# Shaping a minibinder against the strand and helix of RGI00403

A glutamate stands just beyond a run of alanines in a helix of the target, a long charged side chain beside very small ones. The target is a protein from uncultured bacterium extrachromosomal DNA RGI00403, and its partner is a 63-residue minibinder.

Target sequence: MKKLIIIITSVLFLSGCITKKQFHNTYGFADENKQIYNQDMINCKQYSYDTYPPKTFSMPTYYNPNAYANVGGIGGAMAQGRAMYAAEQAERQTIEMMKEYNKAREDSFNYCMQQKGWYEIEVEE

Starting binder sequence: FLSDRPDFRRLSLRKIRRDDGTIIFILDLRDKDTGQLYRLIDTINPDGTGWMTASEFDDADLQ

The glutamate is target E91, and earlier in the same chain residues F57 to Y62 form a strand. The starting binder cannot be placed on this target with confidence. All structures and outcomes here are computed, and none has been checked by experiment. Each design is made from the running best and compared with it.

## The fourth strand and the N-terminal loop

The first design, T49->K/S55->A, leaves predicted affinity about where it was. Both substitutions lie in the binder's fourth strand, one adding a positive charge and the other removing a hydroxyl. The binder still has no reliable placement, so there are no contacts to interpret, and the start remains the running best.

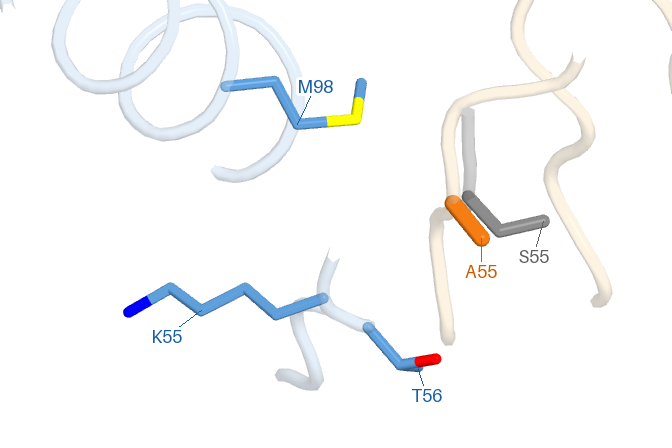
Binder S55->A, with the old side chain in gray, the new one in orange, and target K55, T56 and M98 in blue. Only one of the repeated predictions is pictured each time, with dashes for its possible hydrogen bonds; a bond that most other predictions lack is treated as absent in the text.

S3->R/D47->E, in two binder loops, also makes no real difference to predicted binding. An extra positive charge near the N-terminus and a longer acid at position 47 leave the docking unresolved, and neither is kept.

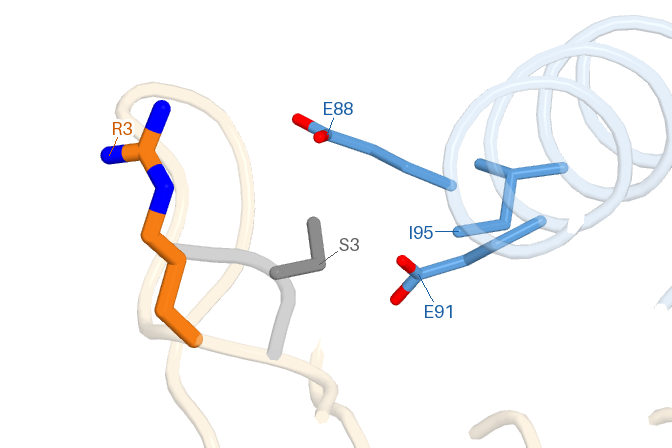
Binder S3->R, shown with target E88, E91 and I95.

With M52->V, in the fourth strand, predicted affinity rises sharply. The binder now takes a definite position: the backbone of V52 hydrogen bonds to that of target M59, while its side chain rests against target A87, A90 and E91. Valine branches close to the backbone and favors strands, so it probably supports the pairing and fits against the helix more easily than a long methionine. This becomes the running best.

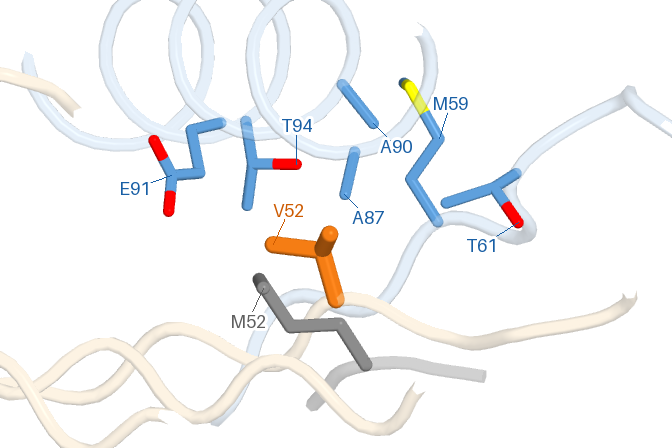
Binder M52->V among target M59, T61, A87, A90, E91 and T94.

## Along the target helix

F8->M, in the binder's first strand, leaves the modelled interaction essentially unchanged. The phenylalanine lies against target I95 and K99, whereas methionine keeps only K99. Binder Y38 also loses target I95, and binder E56 loses target P54. These contacts seem dispensable in this setting, but nothing is gained and F8 stays.

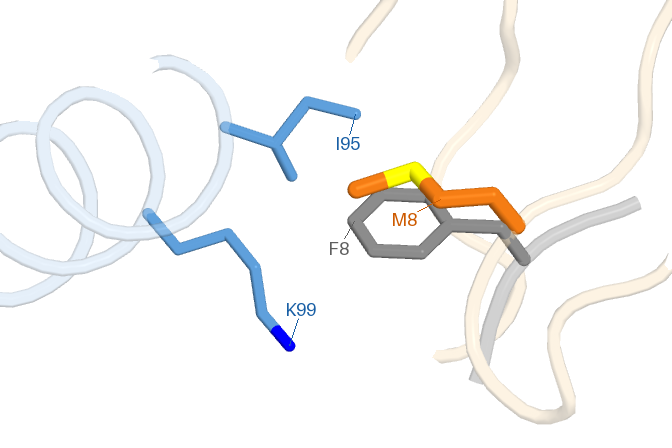
Binder F8->M beside target I95 and K99.

G50->L, in the fourth strand, is predicted to strengthen binding. Glycine already pairs with the backbone of target T61. Leucine preserves that pairing and adds a side chain that nestles among target T61, Y63, A83, A86 and A87, plausibly filling space left open by the small alanines. Charged contacts rearrange too: binder R5 gains a salt bridge to target E88, and binder D31 replaces D7 as the partner of target K99. L50 is carried forward.

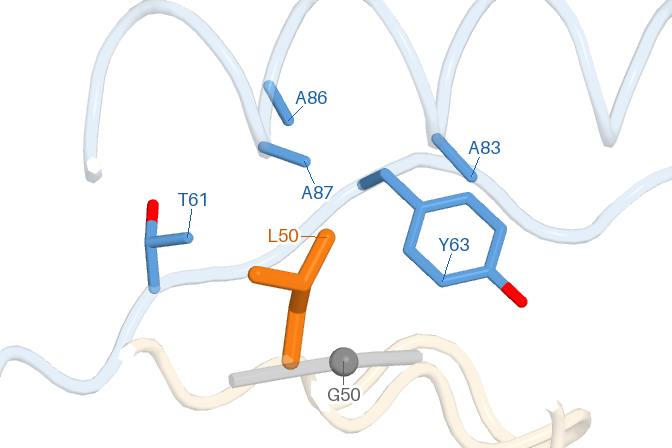
Binder G50->L with target T61, Y63, A83, A86 and A87.

Predicted affinity falls steeply with D42->N/N45->A, both in the third strand. Binder D42 sits close to the like charge of target E91, and asparagine turns that into a hydrogen bond, which looks favorable. But A45 gives up the hydrogen bond that N45 makes with target Y63, and binder F1 and R5 lose their links to target E88. The loss at Y63 may be the greater cost, though the two substitutions cannot be judged separately. Both are dropped.

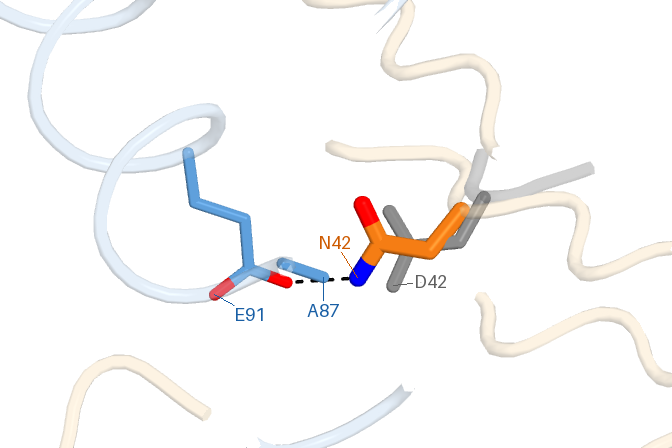
Binder D42->N next to target A87 and E91.

L27->R, in the second strand, makes the modelled interaction much weaker. Leucine only grazes target E91, while arginine forms a salt bridge with it. Meanwhile binder F1 and L2 lose their contacts with target E88, E91 and R92, although others appear at target K99 and N102. Perhaps the large charged group disturbs the N-terminus or is costly to strip of water. L27 is retained.

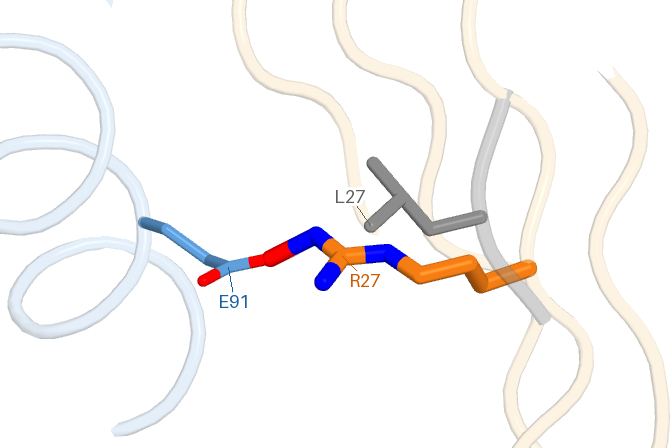
Binder L27->R and target E91.

The next design, I44->Y in the third strand, is predicted to weaken binding greatly. Isoleucine sits against target Y63 and A83. The tyrosine turns up somewhere else entirely, touching target N102 and hydrogen bonding to target R105, because the binder docks differently. The ring is probably too bulky for the original site, and the running best keeps I44.

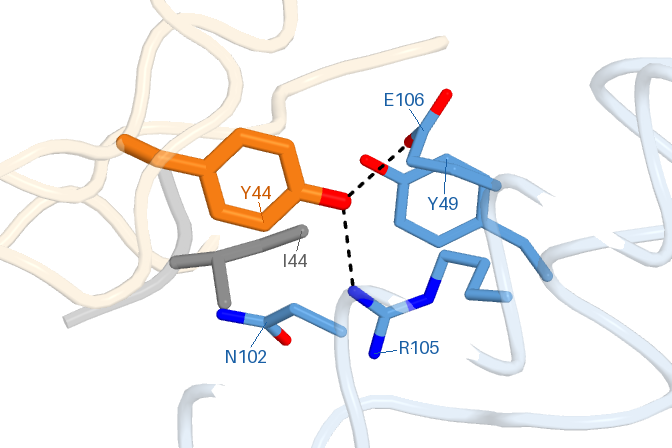
Binder I44->Y, with the old binder laid onto the new pose, near target Y49, N102, R105 and E106.

With F1->N/Y38->I, predicted affinity increases. At the binder's N-terminus, asparagine keeps the backbone hydrogen bond to target E88 but gives up the ring's contact with target M84. In the third strand, I38 stays against target M98 and no longer reaches I95. Binder D7 regains its salt bridge to target K99, while binder R5 loses both its bridge to E88 and its closeness to the like charge of R92 on the target. This mixed exchange does not clearly explain the gain or assign it to either substitution. Both enter the running best.

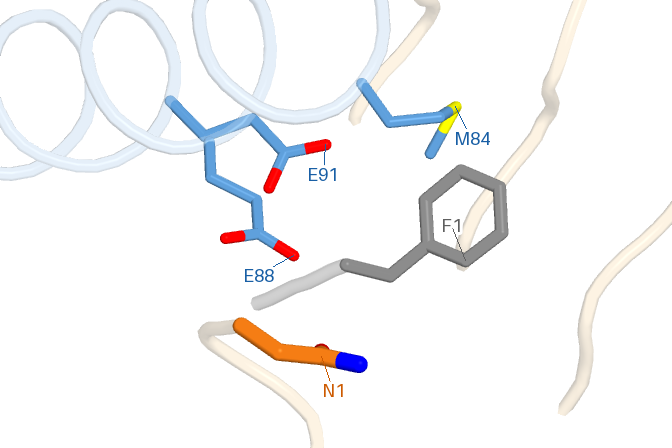
Binder F1->N with target M84, E88 and E91.

The modelled interaction gets stronger with A54->I, in the fourth strand. Alanine pairs with the backbone of target F57 and touches target T94; isoleucine does both and extends to target I95. A branched nonpolar residue likely suits the strand while covering more of the helix. Hydrogen bonds also form from binder Q36 to target N102 and from binder S55 to target T56, though binder N1 lets go of target E88 and binder L40 of target I95. I54 is kept.

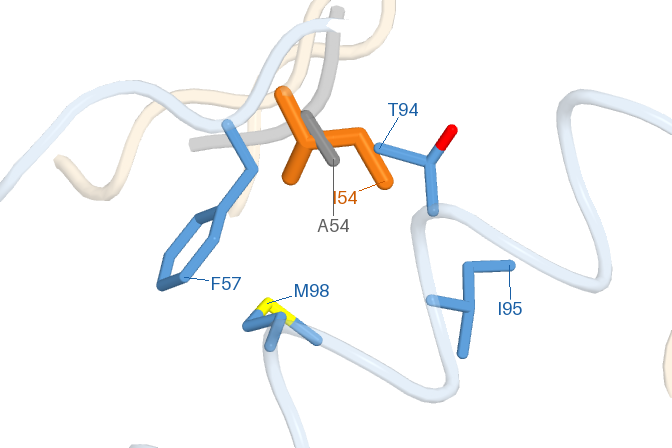
Binder A54->I facing target F57, T94, I95 and M98.

## The binder's sheet and its pairing edge

G21->T has no appreciable effect on predicted affinity. This second-strand position makes no lasting contact with the target as either residue, which fits the neutral result. The running best is unchanged.

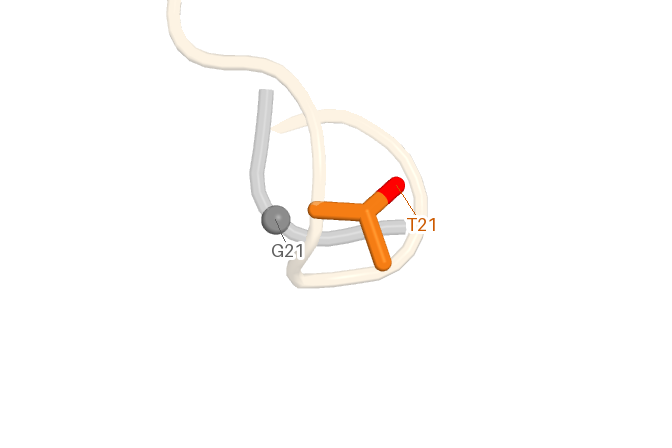
Binder G21->T, with no target residue near enough to be drawn.

L50->E brings a large decrease in predicted affinity. Where leucine lies among target T61, Y63 and the helix alanines, glutamate leaves the binder without any dependable placement. A carboxylate would presumably have to shed water in that mostly nonpolar space with no positive partner to compensate. L50 stays.

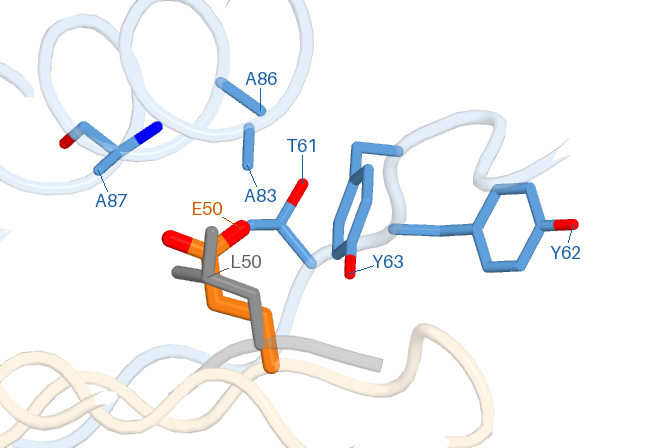
Binder L50->E, laid onto the earlier design's pose, with target T61, Y62, Y63, A83, A86 and A87.

T53->I, also in the fourth strand, is predicted to weaken binding considerably. Threonine sits against target S58, whereas isoleucine only brushes target T56, F57 and S58. Binder L50 loses target A83, and binder E56 takes over from Q36 at target N102. Side chains alternate along a strand, so position 53 points away from the face that holds V52 and I54, and a small polar group may suit its serine neighbor better. The substitution is discarded.

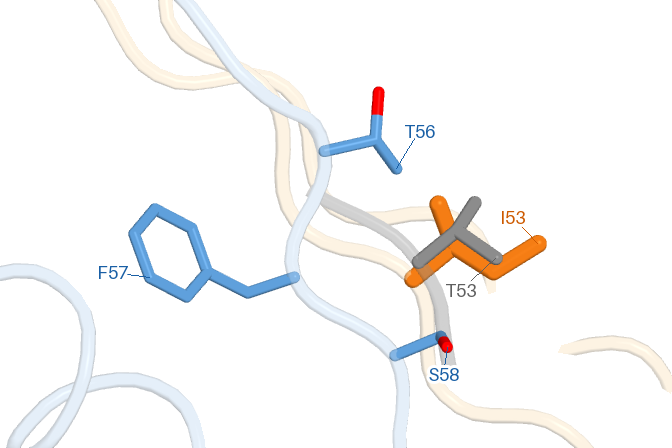
Binder T53->I alongside target T56, F57 and S58.

Predicted affinity falls a long way with I54->W. Isoleucine pairs with target F57 and fits against T94 and I95, but with tryptophan the complex no longer has a trustworthy arrangement. Since the step from alanine to isoleucine helps, the likely reading is that the space has room for a medium side chain but not an indole. I54 remains.

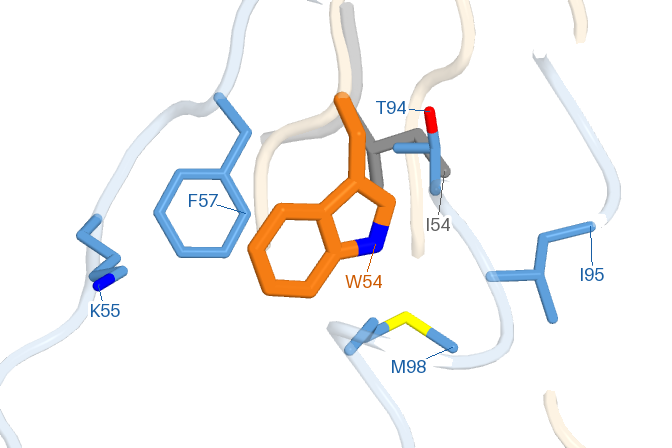
Binder I54->W with target K55, F57, T94, I95 and M98.

G48->F, early in the fourth strand, makes the modelled interaction far weaker. Backbone pairing with target Y63 survives, and the ring adds contacts with target Y62, Y63 and P65. However, binder N45 loses its hydrogen bond to target Y63, and binder L50 comes away from target A83. Glycine may allow a backbone shape coming out of the turn that phenylalanine strains, and the running best keeps it.

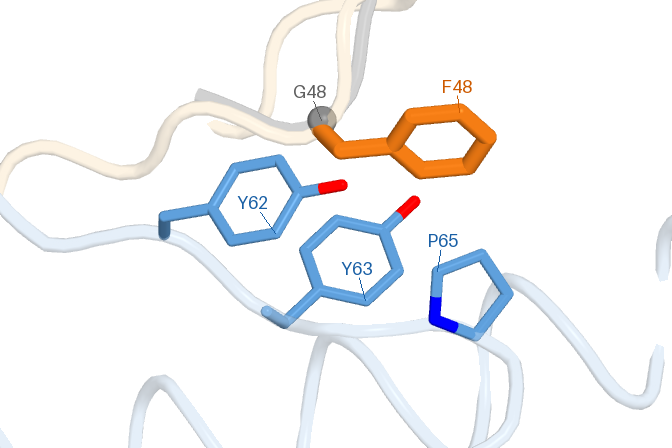
Binder G48->F near target Y62, Y63 and P65.

In the adjoining binder loop, P46->A decreases predicted affinity. Proline and alanine both make only glancing contact with target Y63 and P65, so the local contacts do not explain it. Farther off, binder T53 loses target S58 and binder L2 gains target Y85. Proline may help by stiffening the turn between the third and fourth strands, and it is retained.

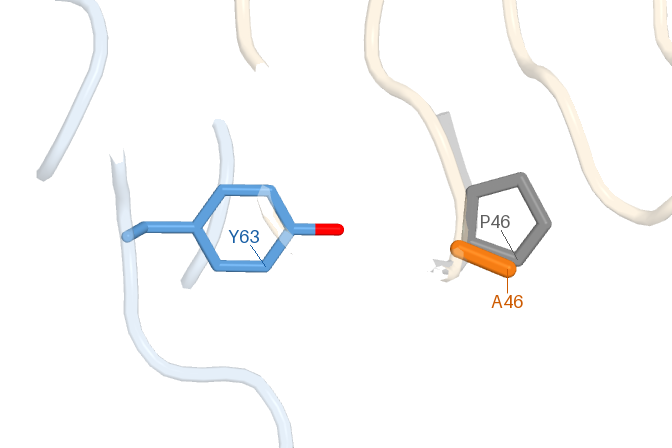
Binder P46->A beside target Y63.

I54->S is predicted to weaken binding by a wide margin. Serine keeps the backbone pairing with target F57 and hydrogen bonds to target T94, but the nonpolar contact with T94 and I95 is gone. The binder shifts, and its D7, Q36 and L50 part from target K99, N102 and A83, respectively. Together with alanine and tryptophan, this suggests that position 54 does best with moderate hydrophobic bulk. The design is set aside.

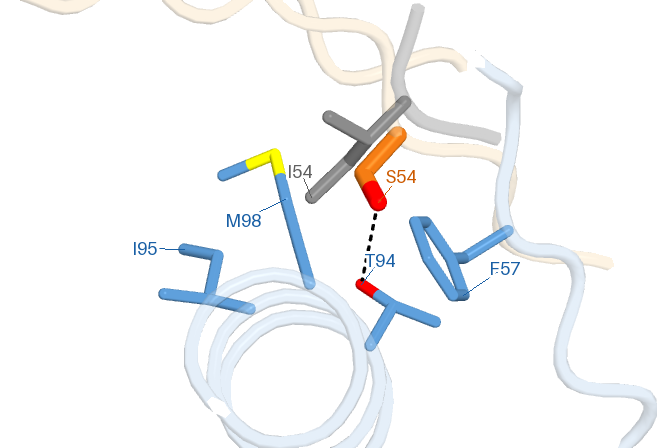
Binder I54->S with target F57, T94, I95 and M98.

## The flanks of the interface

The modelled interaction gets weaker with L2->M/F8->L. In the binder's N-terminal loop, methionine reaches beyond target M84 to E88 and E91. In the first strand, leucine only skims target I95, where phenylalanine covers I95, M98 and K99. That lost coverage is a plausible cause, despite a new salt bridge from binder D31 to target K99. Still, methionine is tolerated at position 8 in an earlier design, and L2->M is never tested alone. Neither substitution is kept.

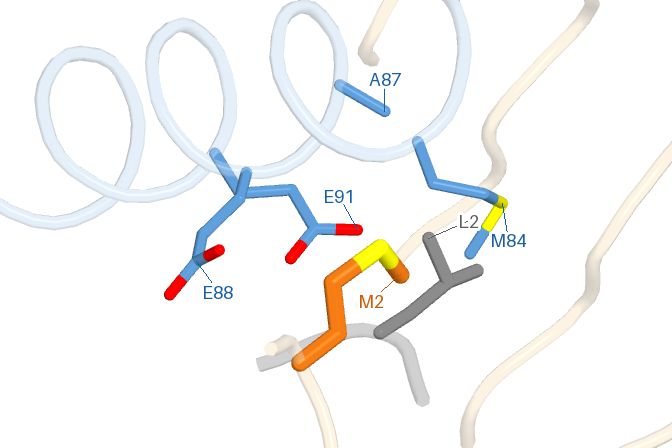
Binder L2->M with target M84, A87, E88 and E91.

With F25->Y/W51->R, predicted affinity holds about steady. In the second strand, either ring at position 25 rests on target M84. In the fourth, tryptophan lies across target S58, M59 and P60, while arginine keeps P60 and hydrogen bonds to S58. Binder V52 and T53 also gain hydrogen bonds to target S58, and binder T49 meets target Y62, so new contacts may offset the lost packing. The running best stands.

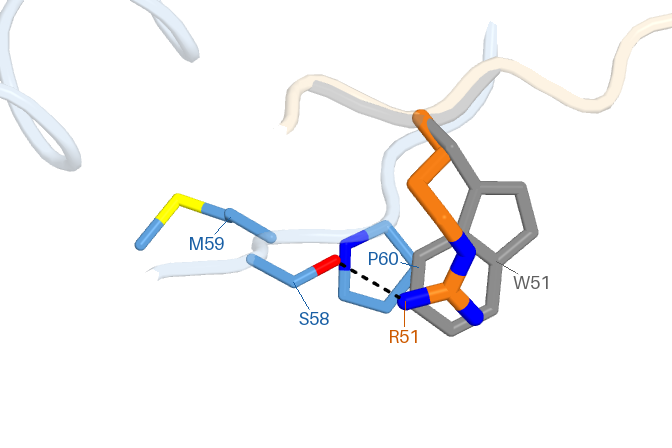
Binder W51->R over target S58, M59 and P60.

## The whole interface

The best design overall carries F1->N/Y38->I/G50->L/M52->V/A54->I. It is predicted to bind far more strongly than the start, and its interface is modelled with confidence.

Final binder sequence: NLSDRPDFRRLSLRKIRRDDGTIIFILDLRDKDTGQLIRLIDTINPDGTLWVTISEFDDADLQ

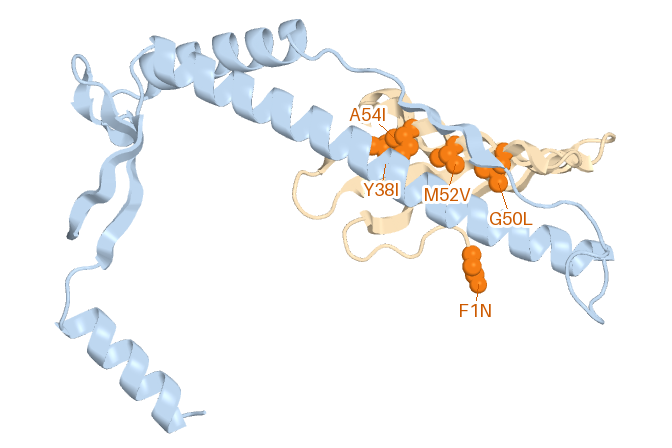
The final complex, with the target in pale blue, the binder in pale orange, and side chains that differ from the start as orange spheres.

The predictions favor a binder whose fourth strand pairs with the target's backbone while presenting nonpolar side chains to its helix. Binder positions 48, 50, 52 and 54 pair with target Y63, T61, M59 and F57, respectively. The preferred residues are glycine at 48 beside the turn, leucine at 50 over the target's alanines, a compact valine at 52, and isoleucine at 54 against target T94 and I95.

Around that core, the predictions favor keeping binder I44 against target Y63 and A83, P46 in the turn, the small polar T53 beside target S58, and an uncharged L27. The binder pairs D42 with N45, L2 with F8, and N1 with I38 are also preferred, though each is supported only as a pair. At the rim, binder D7 and E56 form salt bridges to target K99 and R105, and binder positions 25 and 51 appear to allow some variation.

What the predictions disfavor is a negative charge at binder position 50, a small polar residue at 54, and large aromatic rings at 44, 48 or 54. Even target E91, which looks like an obvious polar partner, gains a salt bridge from binder R27 or a hydrogen bond from binder N42 in designs with much lower predicted affinity. An added contact seems to be worth little here unless the paired strand and its close nonpolar fit to the helix are preserved, along with the contacts around them.